Interviewer: The target is a rhodanese-like domain-containing protein from Butyricicoccus: MQIYRKTTQQMMADTRDKLILDLRKNREFRLGTIPGAVHIYWEDLQNQMQELPKDKPIYMMCYTGETSDEFAQWMQEHGWEAYSIEDGYRGFYRWQITQE

The starting nanobody, numbered sequentially, is: QVQLVESGGGLVQAGGSLRLSCAASGRTISNRAVGWFRQAQGKEREFVATISGSGGSTYYTNSVKGRFTISRDDATNTVYLQMNSLKPEDTAIYYCAALPRRESDRPELAGVYLYWGQGTQVTVSS

Computed backbone of the complex, before any changes:
Amino acid sequence: MQIYRKTTQQMMADTRDKLILDLRKNREFRLGTIPGAVHIYWEDLQNQMQELPKDKPIYMMCYTGETSDEFAQWMQEHGWEAYSIEDGYRGFYRWQITQE
Amino acid sequence: QVQLVESGGGLVQAGGSLRLSCAASGRTISNRAVGWFRQAQGKEREFVATISGSGGSTYYTNSVKGRFTISRDDATNTVYLQMNSLKPEDTAIYYCAALPRRESDRPELAGVYLYWGQGTQVTVSS
Repeated sequence: MQIYRKTTQQMMADTRDKLILDLRKNREFRLGTIPGAVHIYWEDLQNQMQELPKDKPIYMMCYTGETSDEFAQWMQEHGWEAYSIEDGYRGFYRWQITQE
Repeated sequence: QVQLVESGGGLVQAGGSLRLSCAASGRTISNRAVGWFRQAQGKEREFVATISGSGGSTYYTNSVKGRFTISRDDATNTVYLQMNSLKPEDTAIYYCAALPRRESDRPELAGVYLYWGQGTQVTVSS
């Protein structure tokens, strides 16, 4: 069961107040990210975990989805409503070009 | 879910050897970097050794170089720490930990490791 993965389309359809995290390196974040995303490089995420809200959904993006999958699973086991964005930034880019 | 279980700890005289094992249950940890950390009573947890997900890169804290060897066996989903020439100052609880990915630029930092075992005691008597 992949309850921790969401597509970009599913994330955009989620109209609740939500937090979007970009877990990539700063250079990648600066070259383009999901609008409204907050940058936290994955190596820094666990040290900042206690600052993350447990009362709203958290969507995490990396380049391919692999690292964010692990964090989403771990965070759901520890009380966060956390999701990994399927296919990461590439998935977002593909969704974005279909919105013409 | 990933659970890590350490084994192989015990009481040994100085100069002796022990081999610790870190076995994963649940999802596999193959291709993830694994590290060993230790914590002596009253002290902070400190880095001991790490091995990359591929097994091609190892790194050791200075005080264990030449005495400790980290290795992995992906067929059994297990990482080992061979500890030779043990000293009383090696006495600690030893923890294995795994990254959420194959490698880190800073594998000596405990904060990059997402999954942790509960630890195994190593006691080295003089």

Designer: All structures and binding effects here come from computation, not measurement.

Interviewer: The first trial is Arg101Ser, in the binder's CDR3. What happens when this arginine, which packs against the target's Trp42, shrinks?

Designer: Predicted affinity is higher, making this the incumbent. Serine still touches Trp42, and binder residues Leu99 and Pro100 gain contacts with the target's Trp42 and Thr67, respectively, though the binder's Leu114 loses a backbone hydrogen bond. A small side chain may let the loop settle closer.

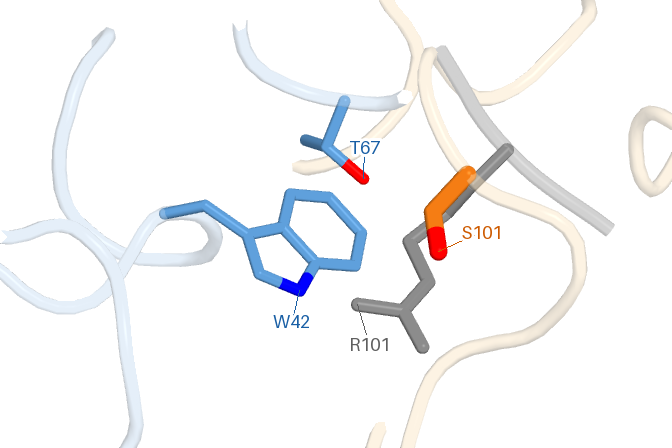
Arg101Ser beside target Trp42 and Thr67, with the old side chain gray, the new one orange and target residues blue. Throughout, dashed lines are the polar contacts of just the one model drawn; the text goes by what most predictions agree on, which may be fewer bonds.

Interviewer: What about Asp105Tyr? This CDR3 aspartate forms a salt bridge with the target's Lys25 and a backbone hydrogen bond to Glu43, despite sharing that glutamate's charge.

Designer: It is expected to reduce affinity. Tyrosine keeps the backbone bond and both packs against and hydrogen-bonds to Lys25. The lost charge pairing apparently matters more than relieving the repulsion from Glu43.

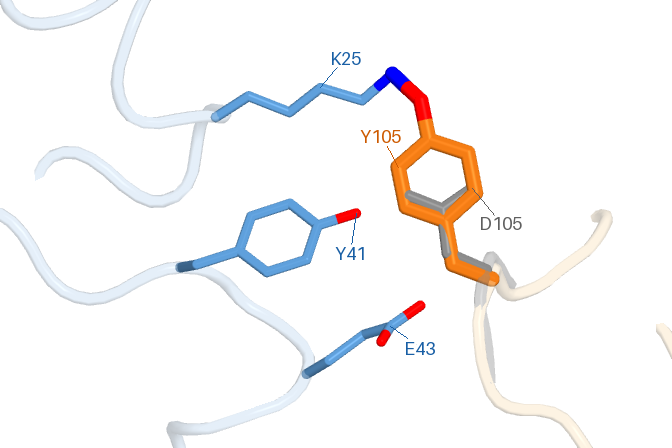
Asp105Tyr with target Lys25, Tyr41 and Glu43.

Interviewer: In CDR1, Arg32 forms salt bridges with the target's Glu66 and Glu70. How does Arg32Lys compare?

Designer: Predicted affinity is essentially unchanged, so the incumbent stays. Lysine loses Glu66 but pairs with Glu70 and packs against it. Either positive side chain seems adequate here.

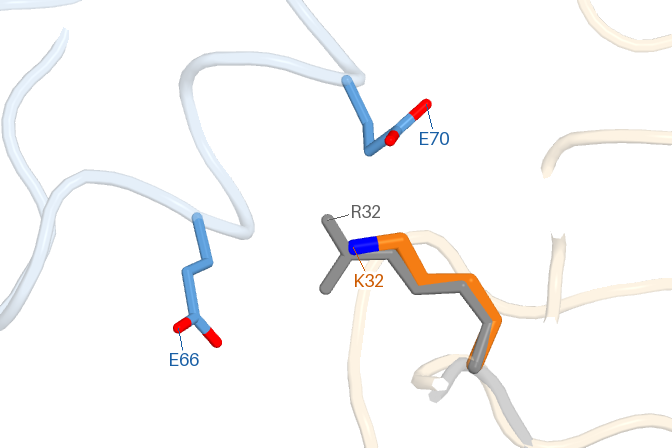
Arg32Lys with target Glu66 and Glu70.

Interviewer: Back in CDR3, Pro100 nestles against the target's Trp42, Thr67, Glu70 and Phe71. What does Pro100Val do?

Designer: The predicted effect is strongly negative, and no reliable binding arrangement emerges. Valine is similarly small and nonpolar, but lacks the ring that restrains proline's backbone. That ring may both shape the loop and fit this patch.

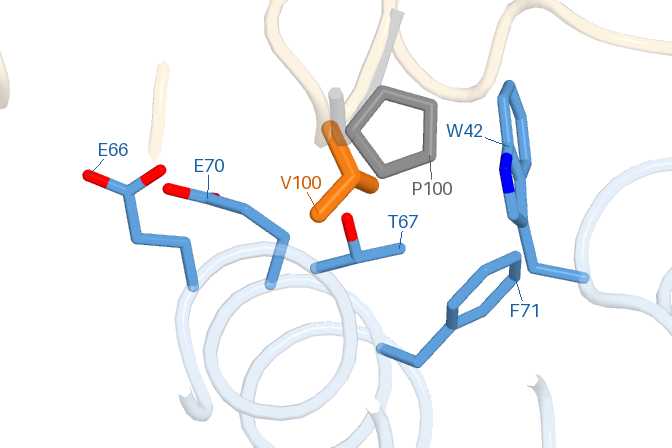
Pro100Val, overlaid on the earlier pose, with target Trp42, Thr67, Glu70 and Phe71.

Interviewer: Suppose the proline moves back one place, through Leu99Pro and Pro100Leu. Leu99 rests on the target's Trp42, and Pro100 has the contacts just described.

Designer: Predicted affinity is far lower, with no dependable model of the complex. The swap preserves composition but probably bends the loop in the wrong place. The two mutations' effects can't be separated.

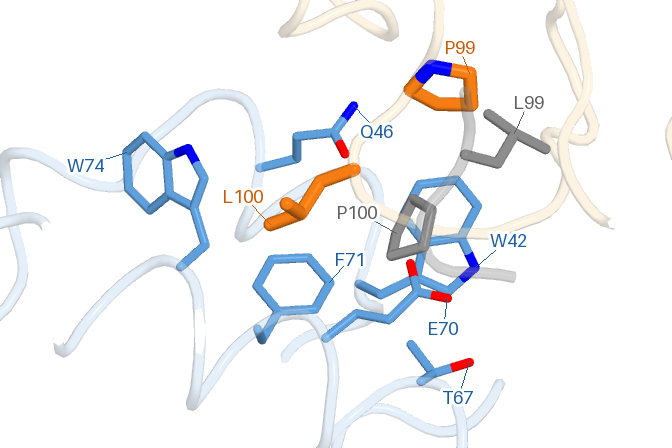
Leu99Pro and Pro100Leu with target Trp42, Thr67, Glu70 and Phe71.

Interviewer: Leu114, late in CDR3, lies against the target's Gln46, Glu70, Phe71 and Trp74. And Leu114Ile?

Designer: That is expected to reduce affinity. Isoleucine loses Gln46 while keeping the other three and adding a backbone hydrogen bond to Trp74. Branching nearer the backbone may fit this surface less well, even with the same size and greasiness.

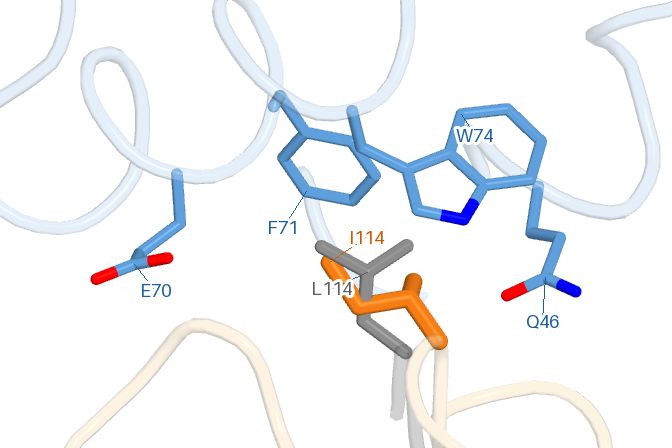
Leu114Ile with target Gln46, Glu70, Phe71 and Trp74.

Interviewer: Next come Arg106Tyr and Tyr115Glu, both in CDR3. The arginine forms salt bridges with the target's Glu43 and Asp44, while the tyrosine hydrogen-bonds to Glu70 and packs against it and Trp74.

Designer: Together they are expected to reduce affinity sharply. The new tyrosine only grazes Glu43, and the new glutamate puts negative charge beside Glu70. The binder's Arg32 also loses target Glu66, and its Pro100 loses Glu70. Both mutations plausibly clash with the needs of an acidic surface, though their shares are unknown.

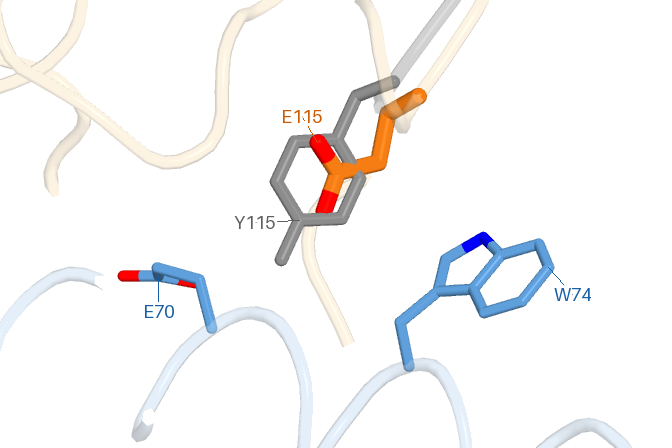
Tyr115Glu with target Glu70 and Trp74.

Interviewer: Pro100Tyr offers an aromatic ring where proline meets the target's Trp42, Thr67, Glu70 and Phe71. How does it fare?

Designer: Predicted affinity is much lower, and the binder can't be placed with confidence. Tyrosine may be too bulky, but valine's result suggests that losing proline is itself costly.

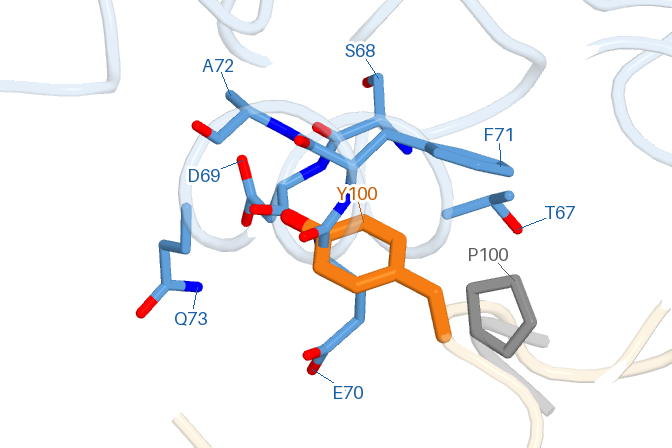
Pro100Tyr, superimposed on the earlier pose, near target Thr67, Glu70 and Phe71.

Interviewer: What about Asp105Asn with Tyr115Thr? The aspartate pairs with the target's Lys25, and the tyrosine engages Glu70 and Trp74.

Designer: The predicted effect is negative. Asparagine retains only the backbone bond to target Glu43, threonine makes no lasting contact, and the binder's Arg32 lets go of Glu66. Losing the charge, the aromatic ring or both could be responsible.

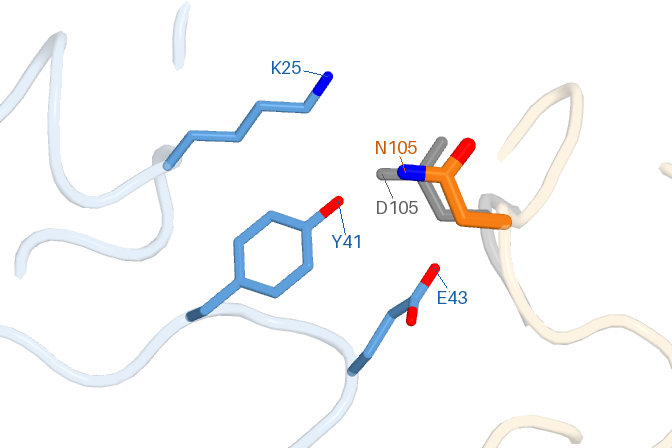
Asp105Asn with target Lys25, Tyr41 and Glu43.

Interviewer: The incumbent's Ser101 touches the target's Trp42. What follows from Ser101Phe?

Designer: A large drop in predicted affinity. Phenylalanine contacts Trp42 and Glu66, but the binder's Val112 comes away from Trp42. Since serine also outperforms arginine, bulk here probably disturbs how the rest of the loop sits.

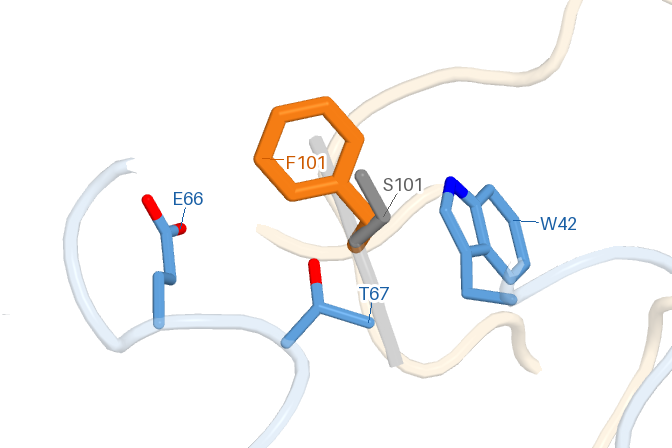
Ser101Phe with target Trp42, Glu66 and Thr67.

Interviewer: Leu99Gly removes another side chain resting on the target's Trp42. What is the result?

Designer: Predicted affinity is lower. Glycine has no stable contact. The binder's Ser101 and Leu114 gain backbone hydrogen bonds and Arg102 reaches Trp42, but in CDR1, Arg27 loses target Glu70 and Gln73, and Arg32 loses Glu66. Leucine may brace the loops as well as cover the tryptophan.

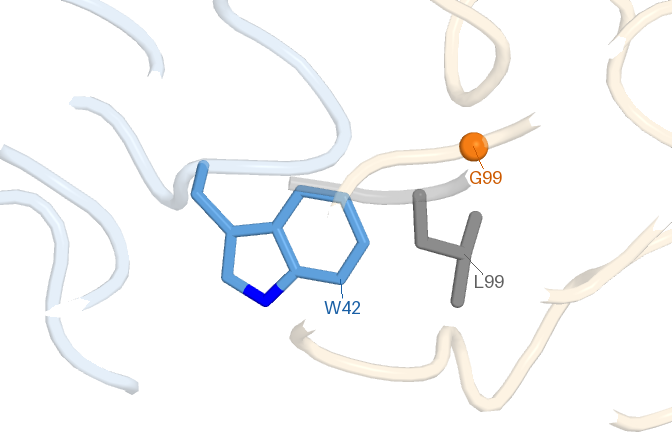
Leu99Gly beside target Trp42.

Interviewer: Now take Arg102Lys and Tyr113Trp in CDR3. The arginine has a salt bridge to the target's Glu66, and the tyrosine's backbone hydrogen-bonds to Gln46.

Designer: The predicted effect is heavily negative. Lysine lies against target Trp42 and Thr67 instead of pairing with Glu66, tryptophan holds no consistent contact, and the binder's Val112 loses Trp42. These conservative-looking mutations seem to rearrange the loop, though neither can be singled out.

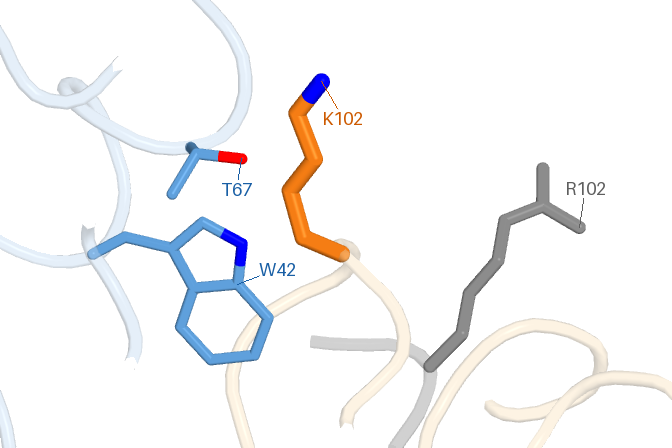
Arg102Lys with target Trp42 and Thr67, the old binder overlaid on the new pose.

Interviewer: And Tyr113Leu alone, where the only target contact is that backbone bond to Gln46?

Designer: It is expected to reduce affinity greatly, leaving no trustworthy pose. The contacts don't explain this, since leucine has the same backbone atoms. Tyrosine might support the loop's own fold.

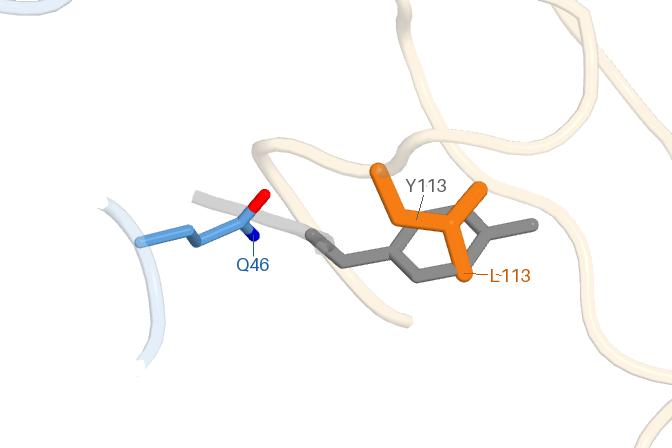
Tyr113Leu beside target Gln46.

Interviewer: The next trial combines Pro100His and Glu103Ile. The proline sits among the target's Trp42, Thr67, Glu70 and Phe71, while the CDR3 glutamate just brushes Trp42.

Designer: Predicted affinity falls steeply, and the complex has no convincing arrangement. The earlier proline replacements make Pro100His the likelier cause, so this says little about isoleucine at 103.

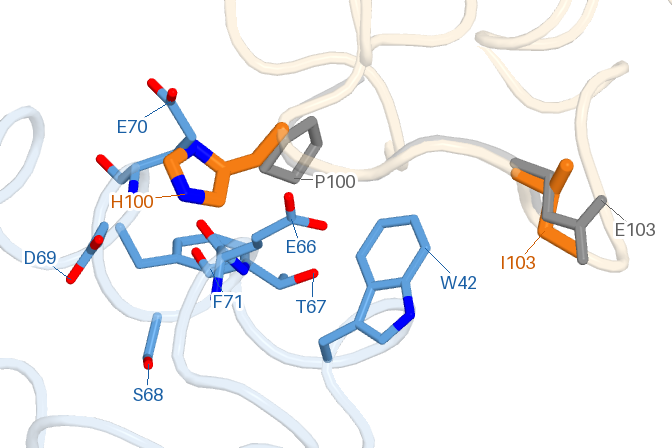
Pro100His and Glu103Ile, placed on the earlier pose, with target Trp42, Glu66, Thr67, Glu70 and Phe71.

Interviewer: How about Pro100Asn with Asp105Asn, changing that same proline and the partner of the target's Lys25?

Designer: Again predicted affinity is far lower, with the binder's placement uncertain. Asparagine offers neither proline's rigidity nor aspartate's charge. Losing the proline could be enough, but this pair can't establish that.

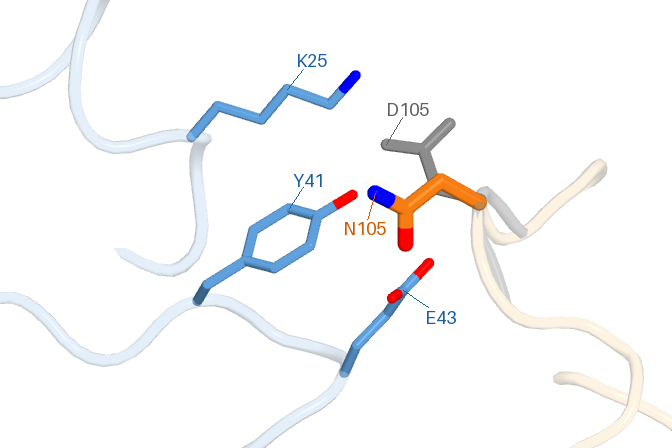
Asp105Asn, overlaid on the earlier pose, with target Lys25, Tyr41 and Glu43.

Interviewer: Ser104Ala and Gly111Ala come together in CDR3. The serine packs on the target's Trp42 and hydrogen-bonds to Glu43, and the glycine's backbone bonds to Gln46.

Designer: The pair is expected to enhance affinity and becomes the incumbent. Ala104 keeps Trp42 but gives up the Glu43 bond, while Ala111 keeps Gln46. The binder's Asp105 gains a hydrogen bond to target Tyr41, and its Arg106 a backbone bond to Glu43. Alanine may suit the tryptophan at 104 or stiffen the loop at 111, but neither mutation is isolated.

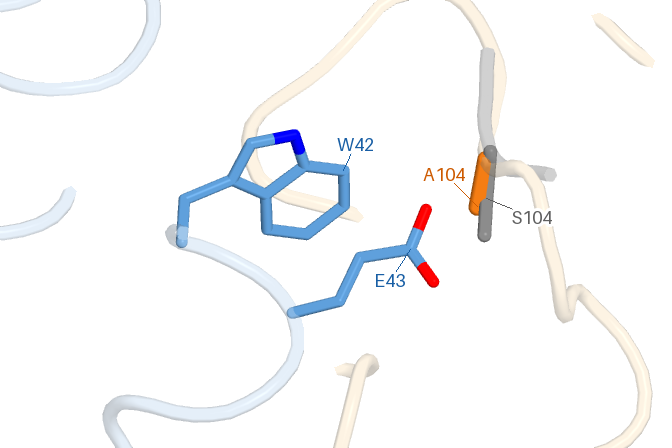
Ser104Ala with target Trp42 and Glu43.

Interviewer: What of Val112His and Leu114Asn? This CDR3 valine packs against the target's Trp42 and Glu43, and the leucine against Gln46, Glu70, Phe71 and Trp74.

Designer: The predicted effect is severely negative, and no credible bound structure results. Both put polar groups where nonpolar side chains cover aromatic rings, which probably undermines the hydrophobic center of the interface. Their individual costs are unknown.

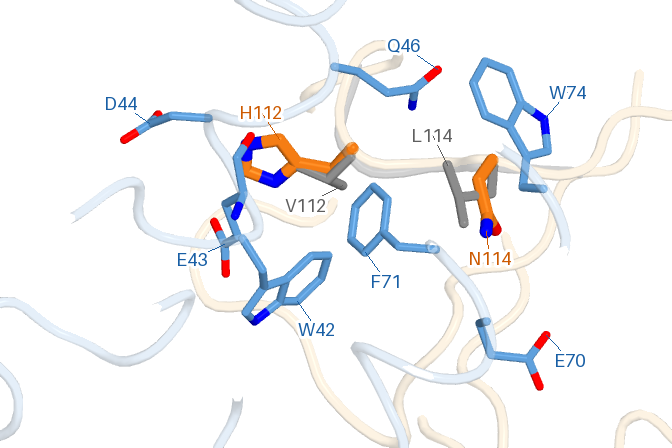
Val112His and Leu114Asn, superimposed on the earlier pose, with target Trp42, Glu43, Phe71 and Trp74.

Interviewer: The incumbent's Ala111 meets the target only through its backbone bond to Gln46. What does Ala111Gln bring?

Designer: Predicted affinity is higher, and this becomes the incumbent. Glutamine keeps that bond, adds hydrogen bonds to the target's Asp44, Asn47 and Glu43 backbone, and packs against Asn47. Its long side chain, whose amide can donate and accept hydrogen bonds, seems to reach polar partners that alanine cannot.

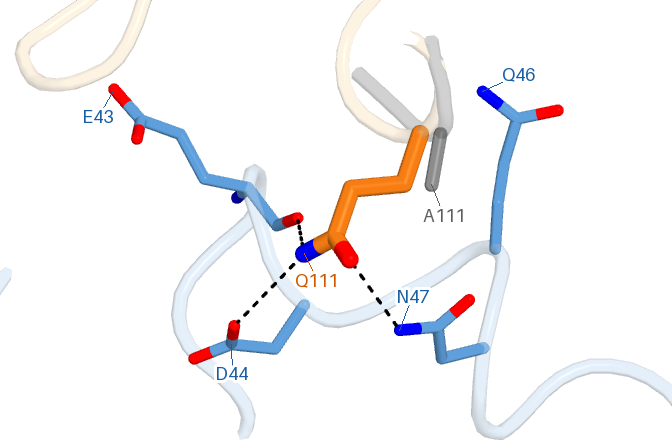
Ala111Gln with target Glu43, Asp44, Gln46 and Asn47.

Interviewer: Then consider Leu114Val and Tyr115Ala. Both original residues touch the target's Glu70 and Trp74, and the leucine also meets Gln46 and Phe71.

Designer: They are expected to reduce affinity substantially. The binder adopts a different pose, with valine against the target's Pro53 and alanine making no persistent contact. Shrinking both probably leaves too little packing to hold the original site.

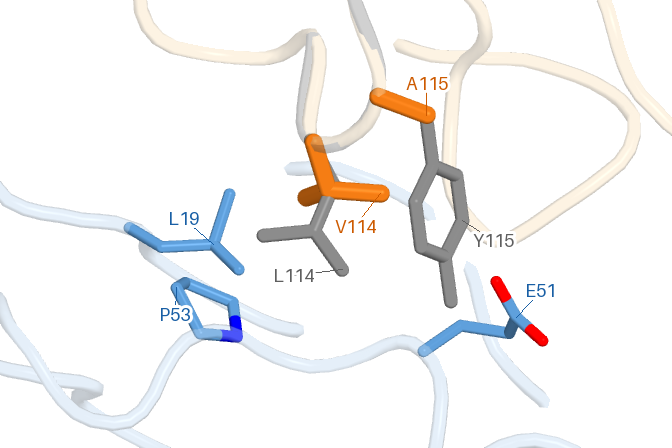
Leu114Val and Tyr115Ala near target Leu19, Glu51 and Pro53, the old binder overlaid on the new pose.

Interviewer: Which design comes out best overall?

Designer: The one carrying Arg101Ser, Ser104Ala and, by way of alanine, Gly111Gln. Its predicted affinity is far higher than the starting nanobody's, and its interface is modelled with confidence.

Its sequence is: QVQLVESGGGLVQAGGSLRLSCAASGRTISNRAVGWFRQAQGKEREFVATISGSGGSTYYTNSVKGRFTISRDDATNTVYLQMNSLKPEDTAIYYCAALPSREADRPELAQVYLYWGQGTQVTVSS

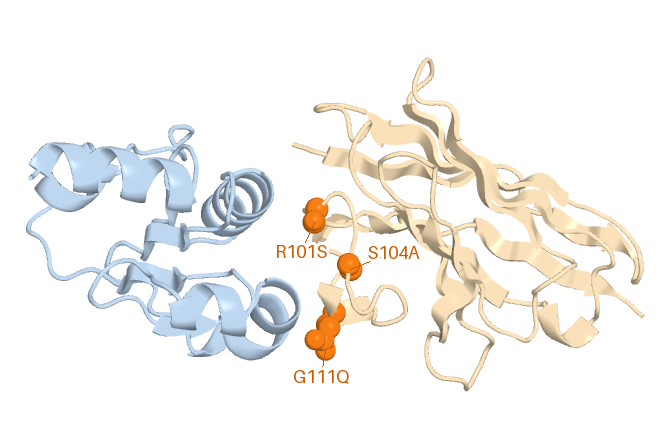
The final complex, with the target pale blue, the binder pale orange and side chains that differ from the start as orange spheres.

Interviewer: So what does this target want from a binder?

Designer: The predictions favor a closely fitted CDR3 over the target's helical Trp42, Phe71 and Trp74. On the binder, that means proline at 100, leucine at 99 and 114, and a small residue such as serine at 101. Tyr113 appears important despite its modest contact. Val112, Ala104 and Tyr115 complete the packing, although the evidence for them comes from paired mutations.

Around that center, the predictions favor complementary polar groups. Binder Arg27, arginine or lysine at 32, Arg102 and Arg106 meet the target's acidic Glu70, Glu66, Glu43 and Asp44. Binder Asp105 pairs with target Lys25, and Gln111 bonds to the polar patch around Asp44 and Asn47.

The things to avoid are replacing Pro100, adding bulk at 101, stripping the side chain from 99 and neutralizing 105. Making the aromatic-facing residues polar or smaller, or placing negative charge beside the target's Glu70, also looks unfavorable.